# Nanobody mutations against a Bacteroidaceae antitoxin

The target is a ribbon-helix-helix domain protein from Bacteroidaceae, the antitoxin component of a toxin-antitoxin system.

Target sequence: MAKIIEYKTLKKRIVRAISKGNHSTKYIIEAVECELQYRDFCRAIAELQCEGIVSYSDELEGYYLTK

Starting nanobody (VHH), numbered sequentially rather than by an antibody scheme: DVQLQESGGGLVQAGGSLRLSCAASGSISSFNLLGWWRQAPGKEREFVARIFRDGDTKLADSVKGRFTISIDSAENTLALQMNRLKPEDTAVYYCFAIRRNLYWGQGTQVTVSS

This is the structural model for those sequences.
Amino acid sequence: MAKIIEYKTLKKRIVRAISKGNHSTKYIIEAVECELQYRDFCRAIAELQCEGIVSYSDELEGYYLTK
Amino acid sequence: DVQLQESGGGLVQAGGSLRLSCAASGSISSFNLLGWWRQAPGKEREFVARIFRDGDTKLADSVKGRFTISIDSAENTLALQMNRLKPEDTAVYYCFAIRRNLYWGQGTQVTVSS
Repeated sequence: MAKIIEYKTLKKRIVRAISKGNHSTKYIIEAVECELQYRDFCRAIAELQCEGIVSYSDELEGYYLTK
Repeated sequence: DVQLQESGGGLVQAGGSLRLSCAASGSISSFNLLGWWRQAPGKEREFVARIFRDGDTKLADSVKGRFTISIDSAENTLALQMNRLKPEDTAVYYCFAIRRNLYWGQGTQVTVSS
């Protein structure tokens, strides 16, 4: 069955998914295949924002790479 | 919508201590991650420390062993305990918090004299 993605790898996959045009929570989770790790996803996306790598846009309703 | 208010800044001699606090307008437990950044004159903002709601912390290498970040649920505040302060710690310190968006406080000045 689906393997648990190691947290460091999960963060990298989230960034990659966003860079490929997946911006909503749903599309990012599907692209990364982390449906069973929703808590880890929430933690990772918050940490990526803290690190200045990812931002959430209310206007576009999604996550984008911070330029 | 979200309001963050820093307090506790001031002037202190090198080697001294200060405790910063950050109050949130809503429940602090509604945020997944909170923390502190700082900015010295003429420099870019620098990460200082962050804490997840579950208590997991990370500190910048430059402050490890001297600073401690914590959440006081009873007071509904985020705190930064700063010990063994150095002149290079002089900066405006900003509280931040993350739900979906990142929210910033207005900043509090910390000045460490030699």

All structures and all effects of sequence changes are computed predictions, not measurements.

## 1. F31L and F52Y

F31L in CDR1 with F52Y in CDR2 is a predicted loss for binding against the starting design, which remains the reference. Binder F31 has no stable target contact, whereas F52 lies against target R43 and E47. The variant cannot be placed reliably on the target, and neither mutation can be blamed individually.

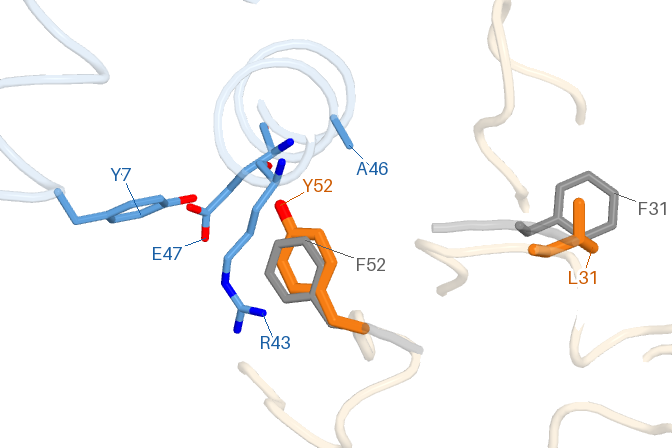
F31L and F52Y overlaid on the reference pose near target R43, A46 and E47, with old side chains gray, new ones orange and target residues blue. Here and below, any dashes link polar atoms that lie close in one sampled model; only those that persist from model to model count as bonds in the text.

## 2. D54W and L102A

Predicted engagement of the target by the D54W/L102A variant is essentially unchanged, and the pair is not kept. In CDR2, W54 replaces a salt bridge to target R43 with packing on that arginine, which may compensate. In CDR3, both leucine and alanine at 102 only graze target Q49.

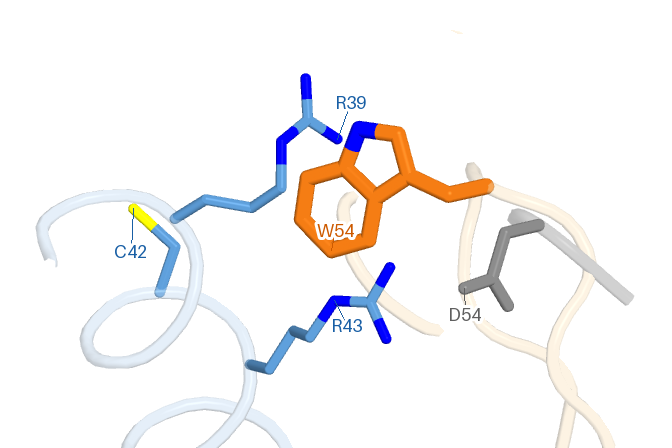
D54W with target R39, C42 and R43.

## 3. L33F, R50L and D54R

Carrying L33F, R50L and D54R, the binder is predicted to bind less well than the reference, which stands. The variant has no dependable pose. In the reference, CDR1 residue L33 rests on target A46, E47 and C50, while CDR2 residues R50 and D54 form salt bridges with target E47 and R43, respectively. Losing both charge pairs, or bringing an arginine up to R43, could be responsible.

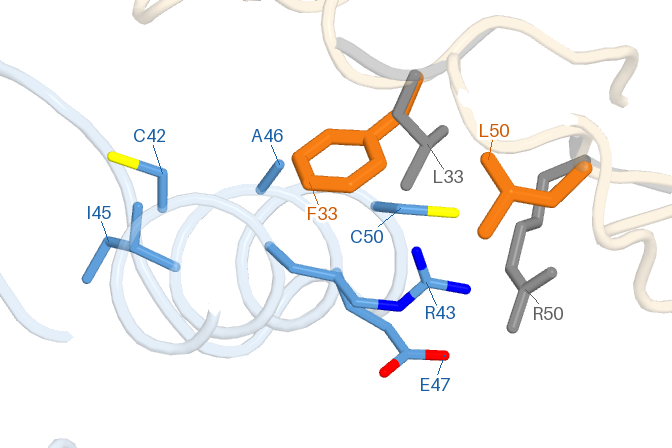
L33F and R50L overlaid on the reference pose near target R43, A46, E47 and C50.

## 4. F52Y, D56N and R100M

With F52Y, D56N and R100M in place, predicted binding falls, and the set is dropped. No reliable complex emerges. Besides altering the ring against target R43 and E47, the set removes the charge that pairs CDR2 residue D56 with R43. It also removes the CDR3 side chain that hydrogen-bonds to target Y56. These effects cannot be separated.

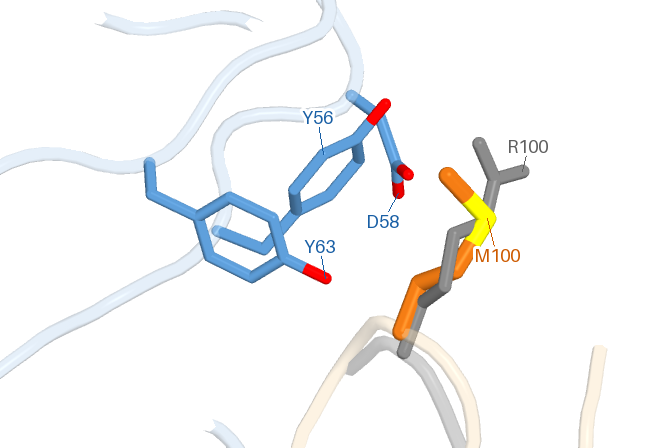
R100M with target Y56, D58 and Y63.

## 5. N101R

With N101R, the predicted affinity of the binder for the target rises, and this variant becomes the reference. CDR3 residue N101 hydrogen-bonds to D58 in a target loop. Arginine forms a salt bridge there and also lies against target Y56. Its length and positive charge appear well suited to an acid beside an aromatic ring.

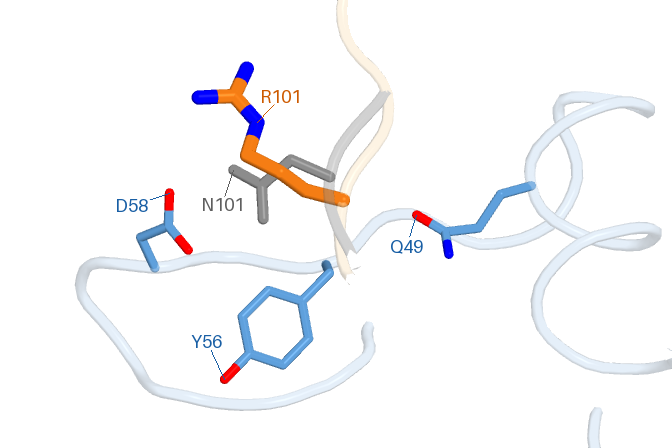
N101R with target Q49, Y56 and D58.

## 6. N32V and I98V

N32V with I98V is a winner for predicted binding, and both are carried forward. In CDR1, V32 packs against target A46, where asparagine has no lasting contact. In CDR3, the smaller V98 keeps A46 but releases target Q49 and C50, which binder L102 now covers. Framework F47 loses C50. The nonpolar side chains may fit the helix better in this arrangement, though neither mutation is tested alone.

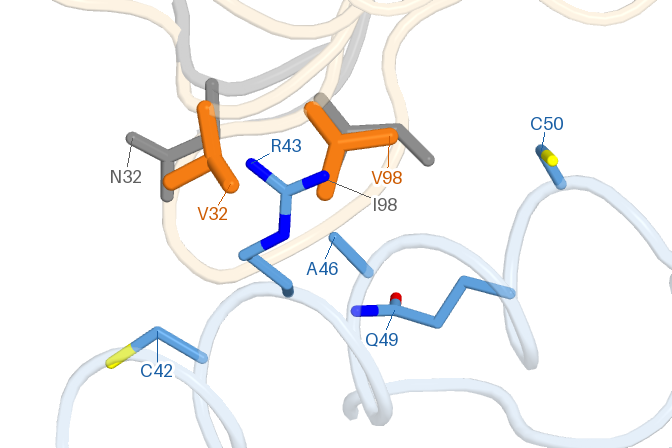
N32V and I98V with target C42, R43, A46, Q49 and C50.

## 7. R101Y

R101Y is a large predicted loss for binding and is rejected. Tyrosine still packs on target Y56 but cannot form the salt bridge with target D58. Binder R100 also loses its hydrogen bond to Y56, and L102 its packing on target Q49. Together with step 5, this suggests that the charge at 101 supplies something ring contact cannot.

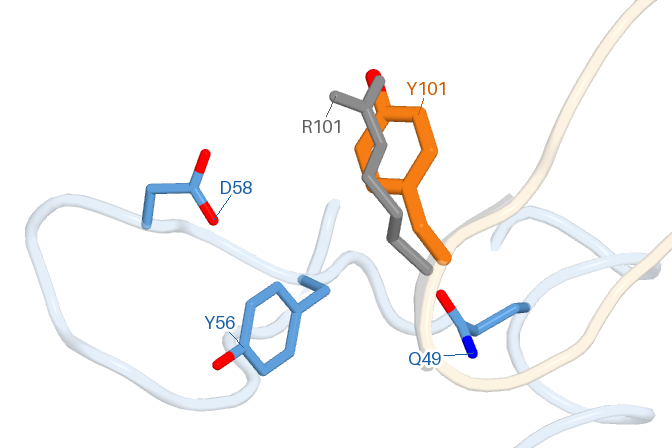
R101Y with target Q49, Y56 and D58.

## 8. F52E

Modelled engagement of the target by the F52E variant wanes sharply, so the reference stands. No credible pose remains. Binder F52 spans target R43 and E47, and although glutamate could in principle pair with R43, it removes the ring and brings a negative charge close to E47. Either change could explain the loss.

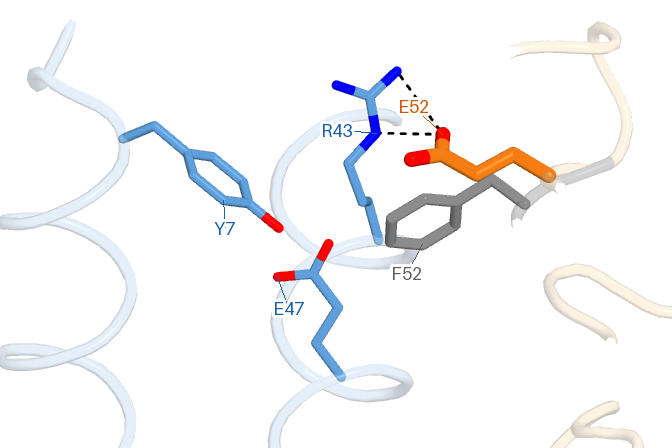
F52E with target Y7, R43 and E47.

## 9. L102Q

Carrying L102Q, the binder is about level with the reference in predicted binding, and leucine is retained. Glutamine preserves the backbone hydrogen bond to target Q49 but gives up packing on Q49 and C50. In the framework, F47 regains target C50 while W37 loses a hydrogen bond to its backbone. The side-chain packing at 102 appears dispensable here.

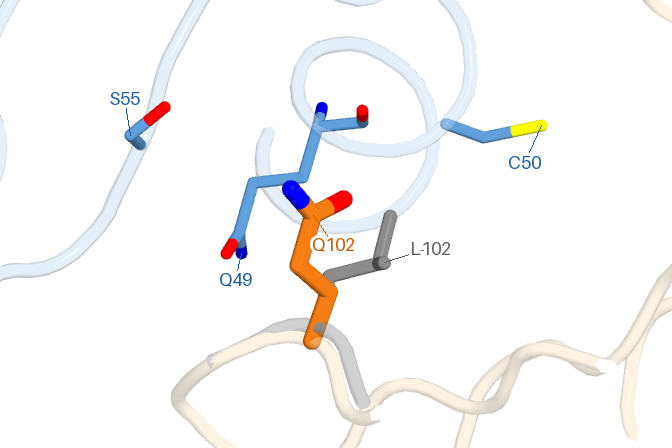
L102Q with target Q49, C50 and S55.

## 10. D56E and R100K

With D56E and R100K in place, predicted binding stays about level, and the reference is unchanged. Both mutations conserve charge. Binder E56 maintains the salt bridge to target R43. K100 keeps the backbone hydrogen bond to target Q49 and the packing on target Y56, so the lost hydrogen bond to Y56 seems to matter little.

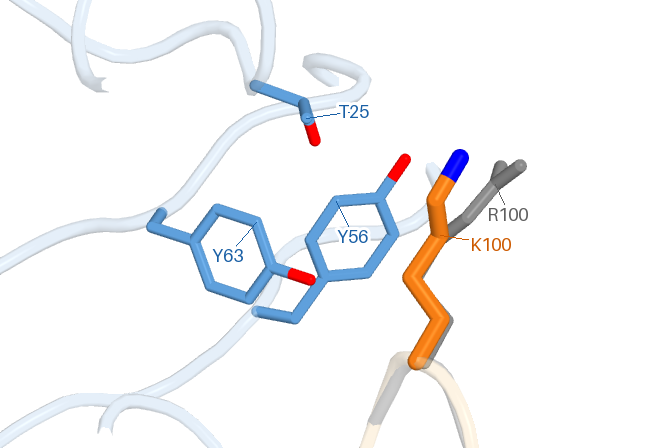
R100K with target T25, Y56 and Y63.

## 11. F52W

With F52W, the predicted affinity falls steeply, and the mutation is discarded. The variant has no well-defined placement on the target. Tryptophan is aromatic like phenylalanine, but its fused rings may be too bulky for the space against target R43 and E47.

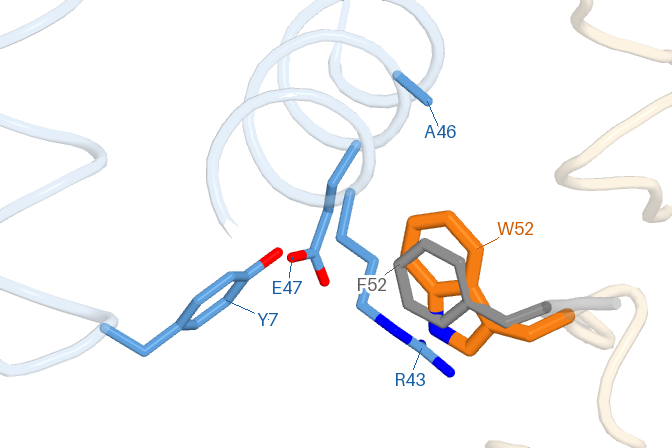
F52W with target Y7, R43, A46 and E47.

## 12. D54E and L102I

D54E with L102I comes out ahead in predicted binding and becomes the reference. The longer E54 retains the salt bridge to target R43. I102 keeps the backbone hydrogen bond to target Q49 and packs on target C50, though not on Q49. Elsewhere, binder V32 reaches R43, and R100 gains a backbone hydrogen bond to target Y63. The benefit may come from a small adjustment of the whole interface.

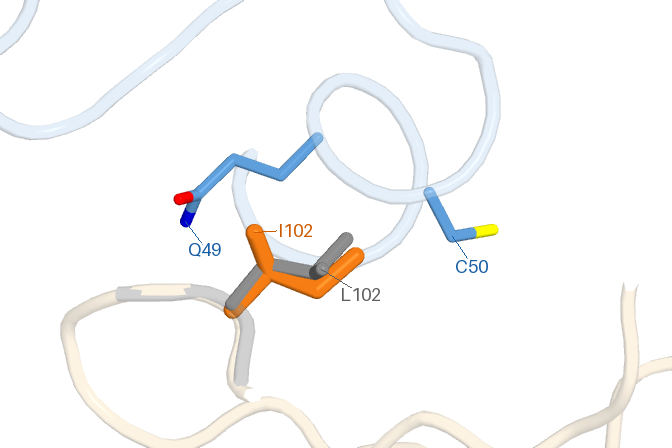
L102I with target Q49 and C50.

## 13. F52Y and K58L

F52Y with K58L is predicted to be roughly binding-neutral and is not adopted. Y52 preserves packing on target R43 and E47 and adds a hydrogen bond to E47. In CDR2, L58 loses the lysine's marginal contact with target E47 and E51. Binder R50 shifts its packing from target C50 to E47 and pairs with E51, while V32 reaches target C42. Tyrosine is therefore tolerated in this background, unlike in the combinations of steps 1 and 4.

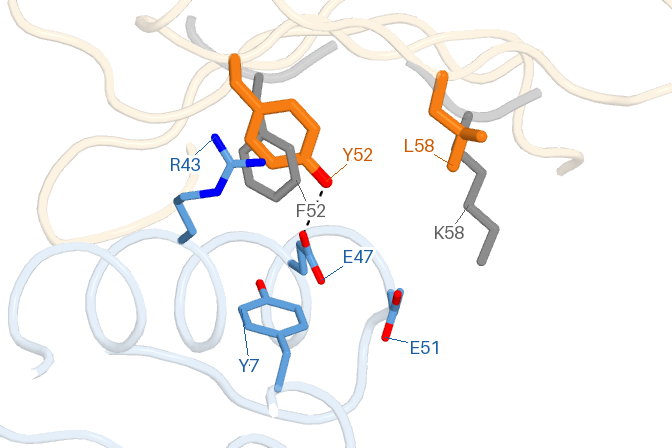
F52Y and K58L with target Y7, R43, E47 and E51.

## 14. F52L, F96L and R100H

Predicted engagement of the target by the F52L/F96L/R100H variant wanes, and the reference is kept. L52 touches target R43 but no longer E47. In CDR3, L96 still contacts target C50, while H100 packs on target Y56 without hydrogen-bonding to it. Binder V32 loses R43 and I102 loses C50. Thinner packing may outweigh the new contacts of binder E54 with target R39 and binder F47 with C50.

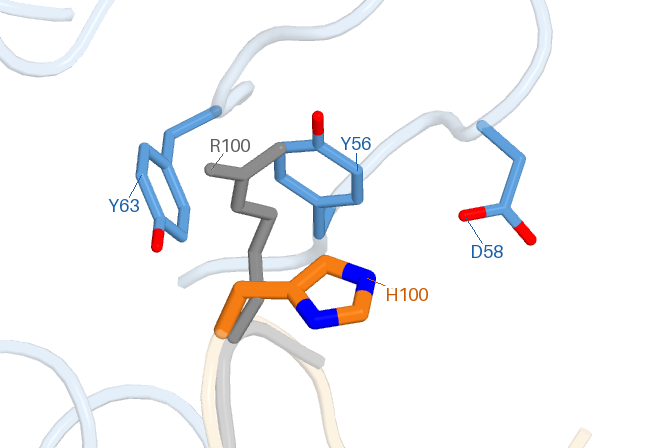
R100H with target Y56, D58 and Y63.

## 15. V32Q and F52E

Carrying V32Q and F52E, the binder is severely impaired in predicted binding, and both are dropped. Polar side chains replace nonpolar ones that cover target R43, A46 and E47, and no convincing pose results. F52E alone causes a large loss in step 8, so little can be concluded about V32Q.

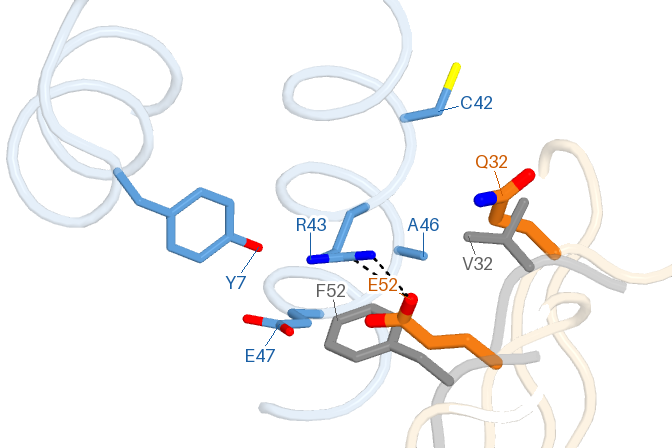
V32Q and F52E with target C42, R43, A46 and E47.

## 16. F52Y, F96N and R100K

With F52Y, F96N and R100K in place, predicted binding rises, and all three enter the reference. Y52 packs on target R43 and hydrogen-bonds to E47, whereas N96 only brushes target C50. K100 keeps its backbone bond to target Q49 and its packing on Y56 but loses the hydrogen bonds to Y56 and Y63.

Binder V32 moves from target A46 to C42, and L33 releases E47 and C50. Binder R50 gains packing on E47, as does E54 on target R39. The contacts do not clearly explain the improvement, particularly as F52Y and R100K each appear in earlier neutral pairs.

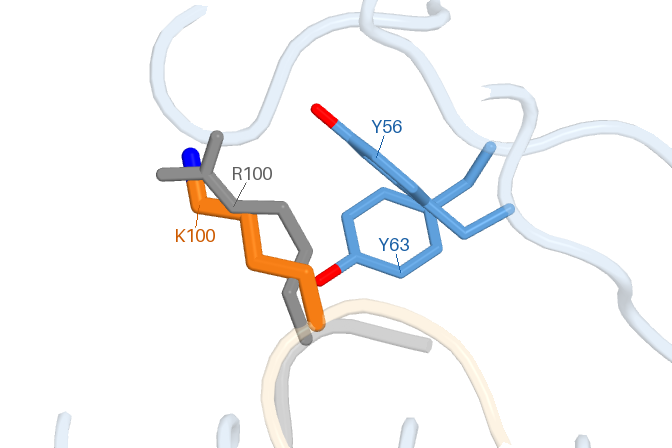
R100K with target Y56 and Y63.

## 17. K100M, R101N and I102W

With K100M, R101N and I102W, the predicted affinity drops sharply, and the reference stands. The modelling yields no trustworthy pose. The set strips positive charge from CDR3 near target Y56 and D58 and places a bulky ring where I102 meets target Q49 and C50. Step 5 suggests that reverting R101 contributes, but the other mutations may do so as well.

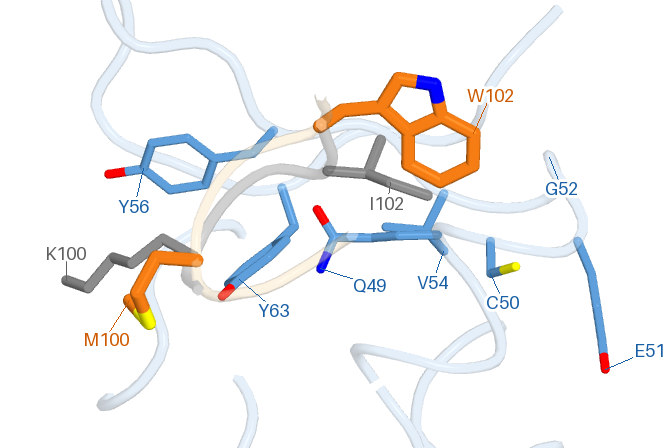
K100M and I102W with target Q49, C50, Y56 and Y63.

## 18. E54D and N96G

E54D with N96G is a heavy loser for predicted binding and is not kept. D54 retains salt bridges to target R39 and R43 but loses packing on R39, and G96 gives up a faint contact with target C50. Binder L33 and Y52 even regain packing on C50 and target E47, respectively. These modest changes do not account for so large a loss, although glycine might loosen the base of CDR3.

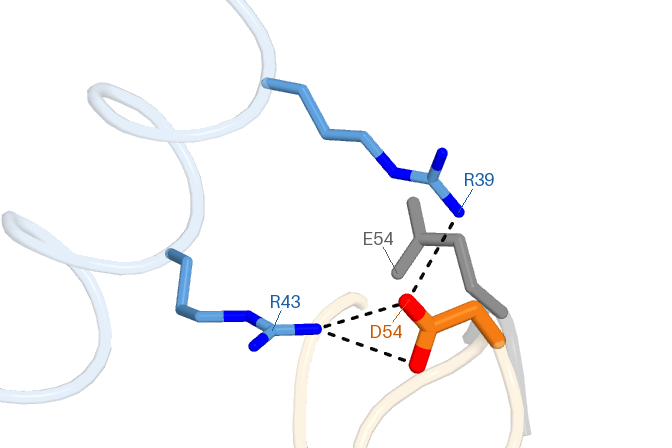
E54D with target R39 and R43.

## 19. D56K and I102R

D56K with I102R is a large predicted loss for binding and is rejected. The variant cannot be positioned with confidence. Lysine replaces the binder's salt bridge to target R43 with a likely repulsion, and arginine puts a long, charged side chain where isoleucine packs on target Q49 and C50. Either could disrupt the complex.

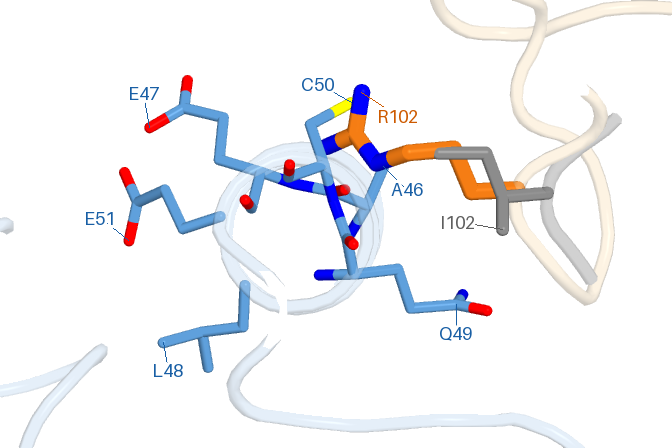
I102R overlaid on the reference pose near target E47, Q49, C50 and E51.

## The resulting design

The best design is the reference from step 16, which carries N32V, F52Y, D54E, F96N, I98V, R100K, N101R and L102I. It is predicted to bind far better than the starting nanobody, with a confidently modelled interface.

Final sequence: DVQLQESGGGLVQAGGSLRLSCAASGSISSFVLLGWWRQAPGKEREFVARIYREGDTKLADSVKGRFTISIDSAENTLALQMNRLKPEDTAVYYCNAVRKRIYWGQGTQVTVSS

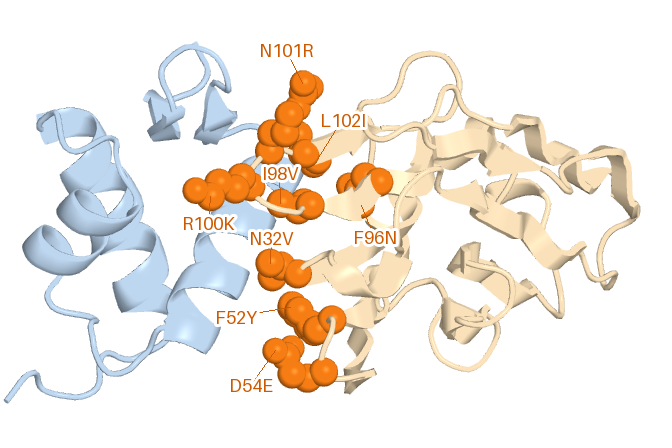
The whole final complex, with the target pale blue, the binder pale orange and side chains that differ from the start as orange spheres.

## What the predictions favor

The predictions favor complementary charges around a compact, largely nonpolar center. Binder E54 and D56 face the basic end of the target helix, R39 and R43, while binder R50 pairs with target E47. Arginine at binder position 101, meeting target D58 and Y56, is the only improvement isolated by a single mutation.

Binder position 52 favors phenylalanine or, in a suitable background, tyrosine against target R43 and E47. Modest aliphatic side chains at binder positions 32, 33, 98 and 102 cover target C42, A46, Q49 and C50, with framework W37 against C50 and E51. Binder positions 100 and 102 hold Q49 through backbone hydrogen bonds. Lysine or arginine serves at 100, and 102 tolerates glutamine.

The clearest substitutions to avoid in the binder are glutamate or tryptophan at 52 and tyrosine at 101. Positive charge at 54 or 56, methionine at 100, glycine at 96 and very large side chains at 102 also accompany predicted losses, but only in combination with other mutations, so those cautions are less certain.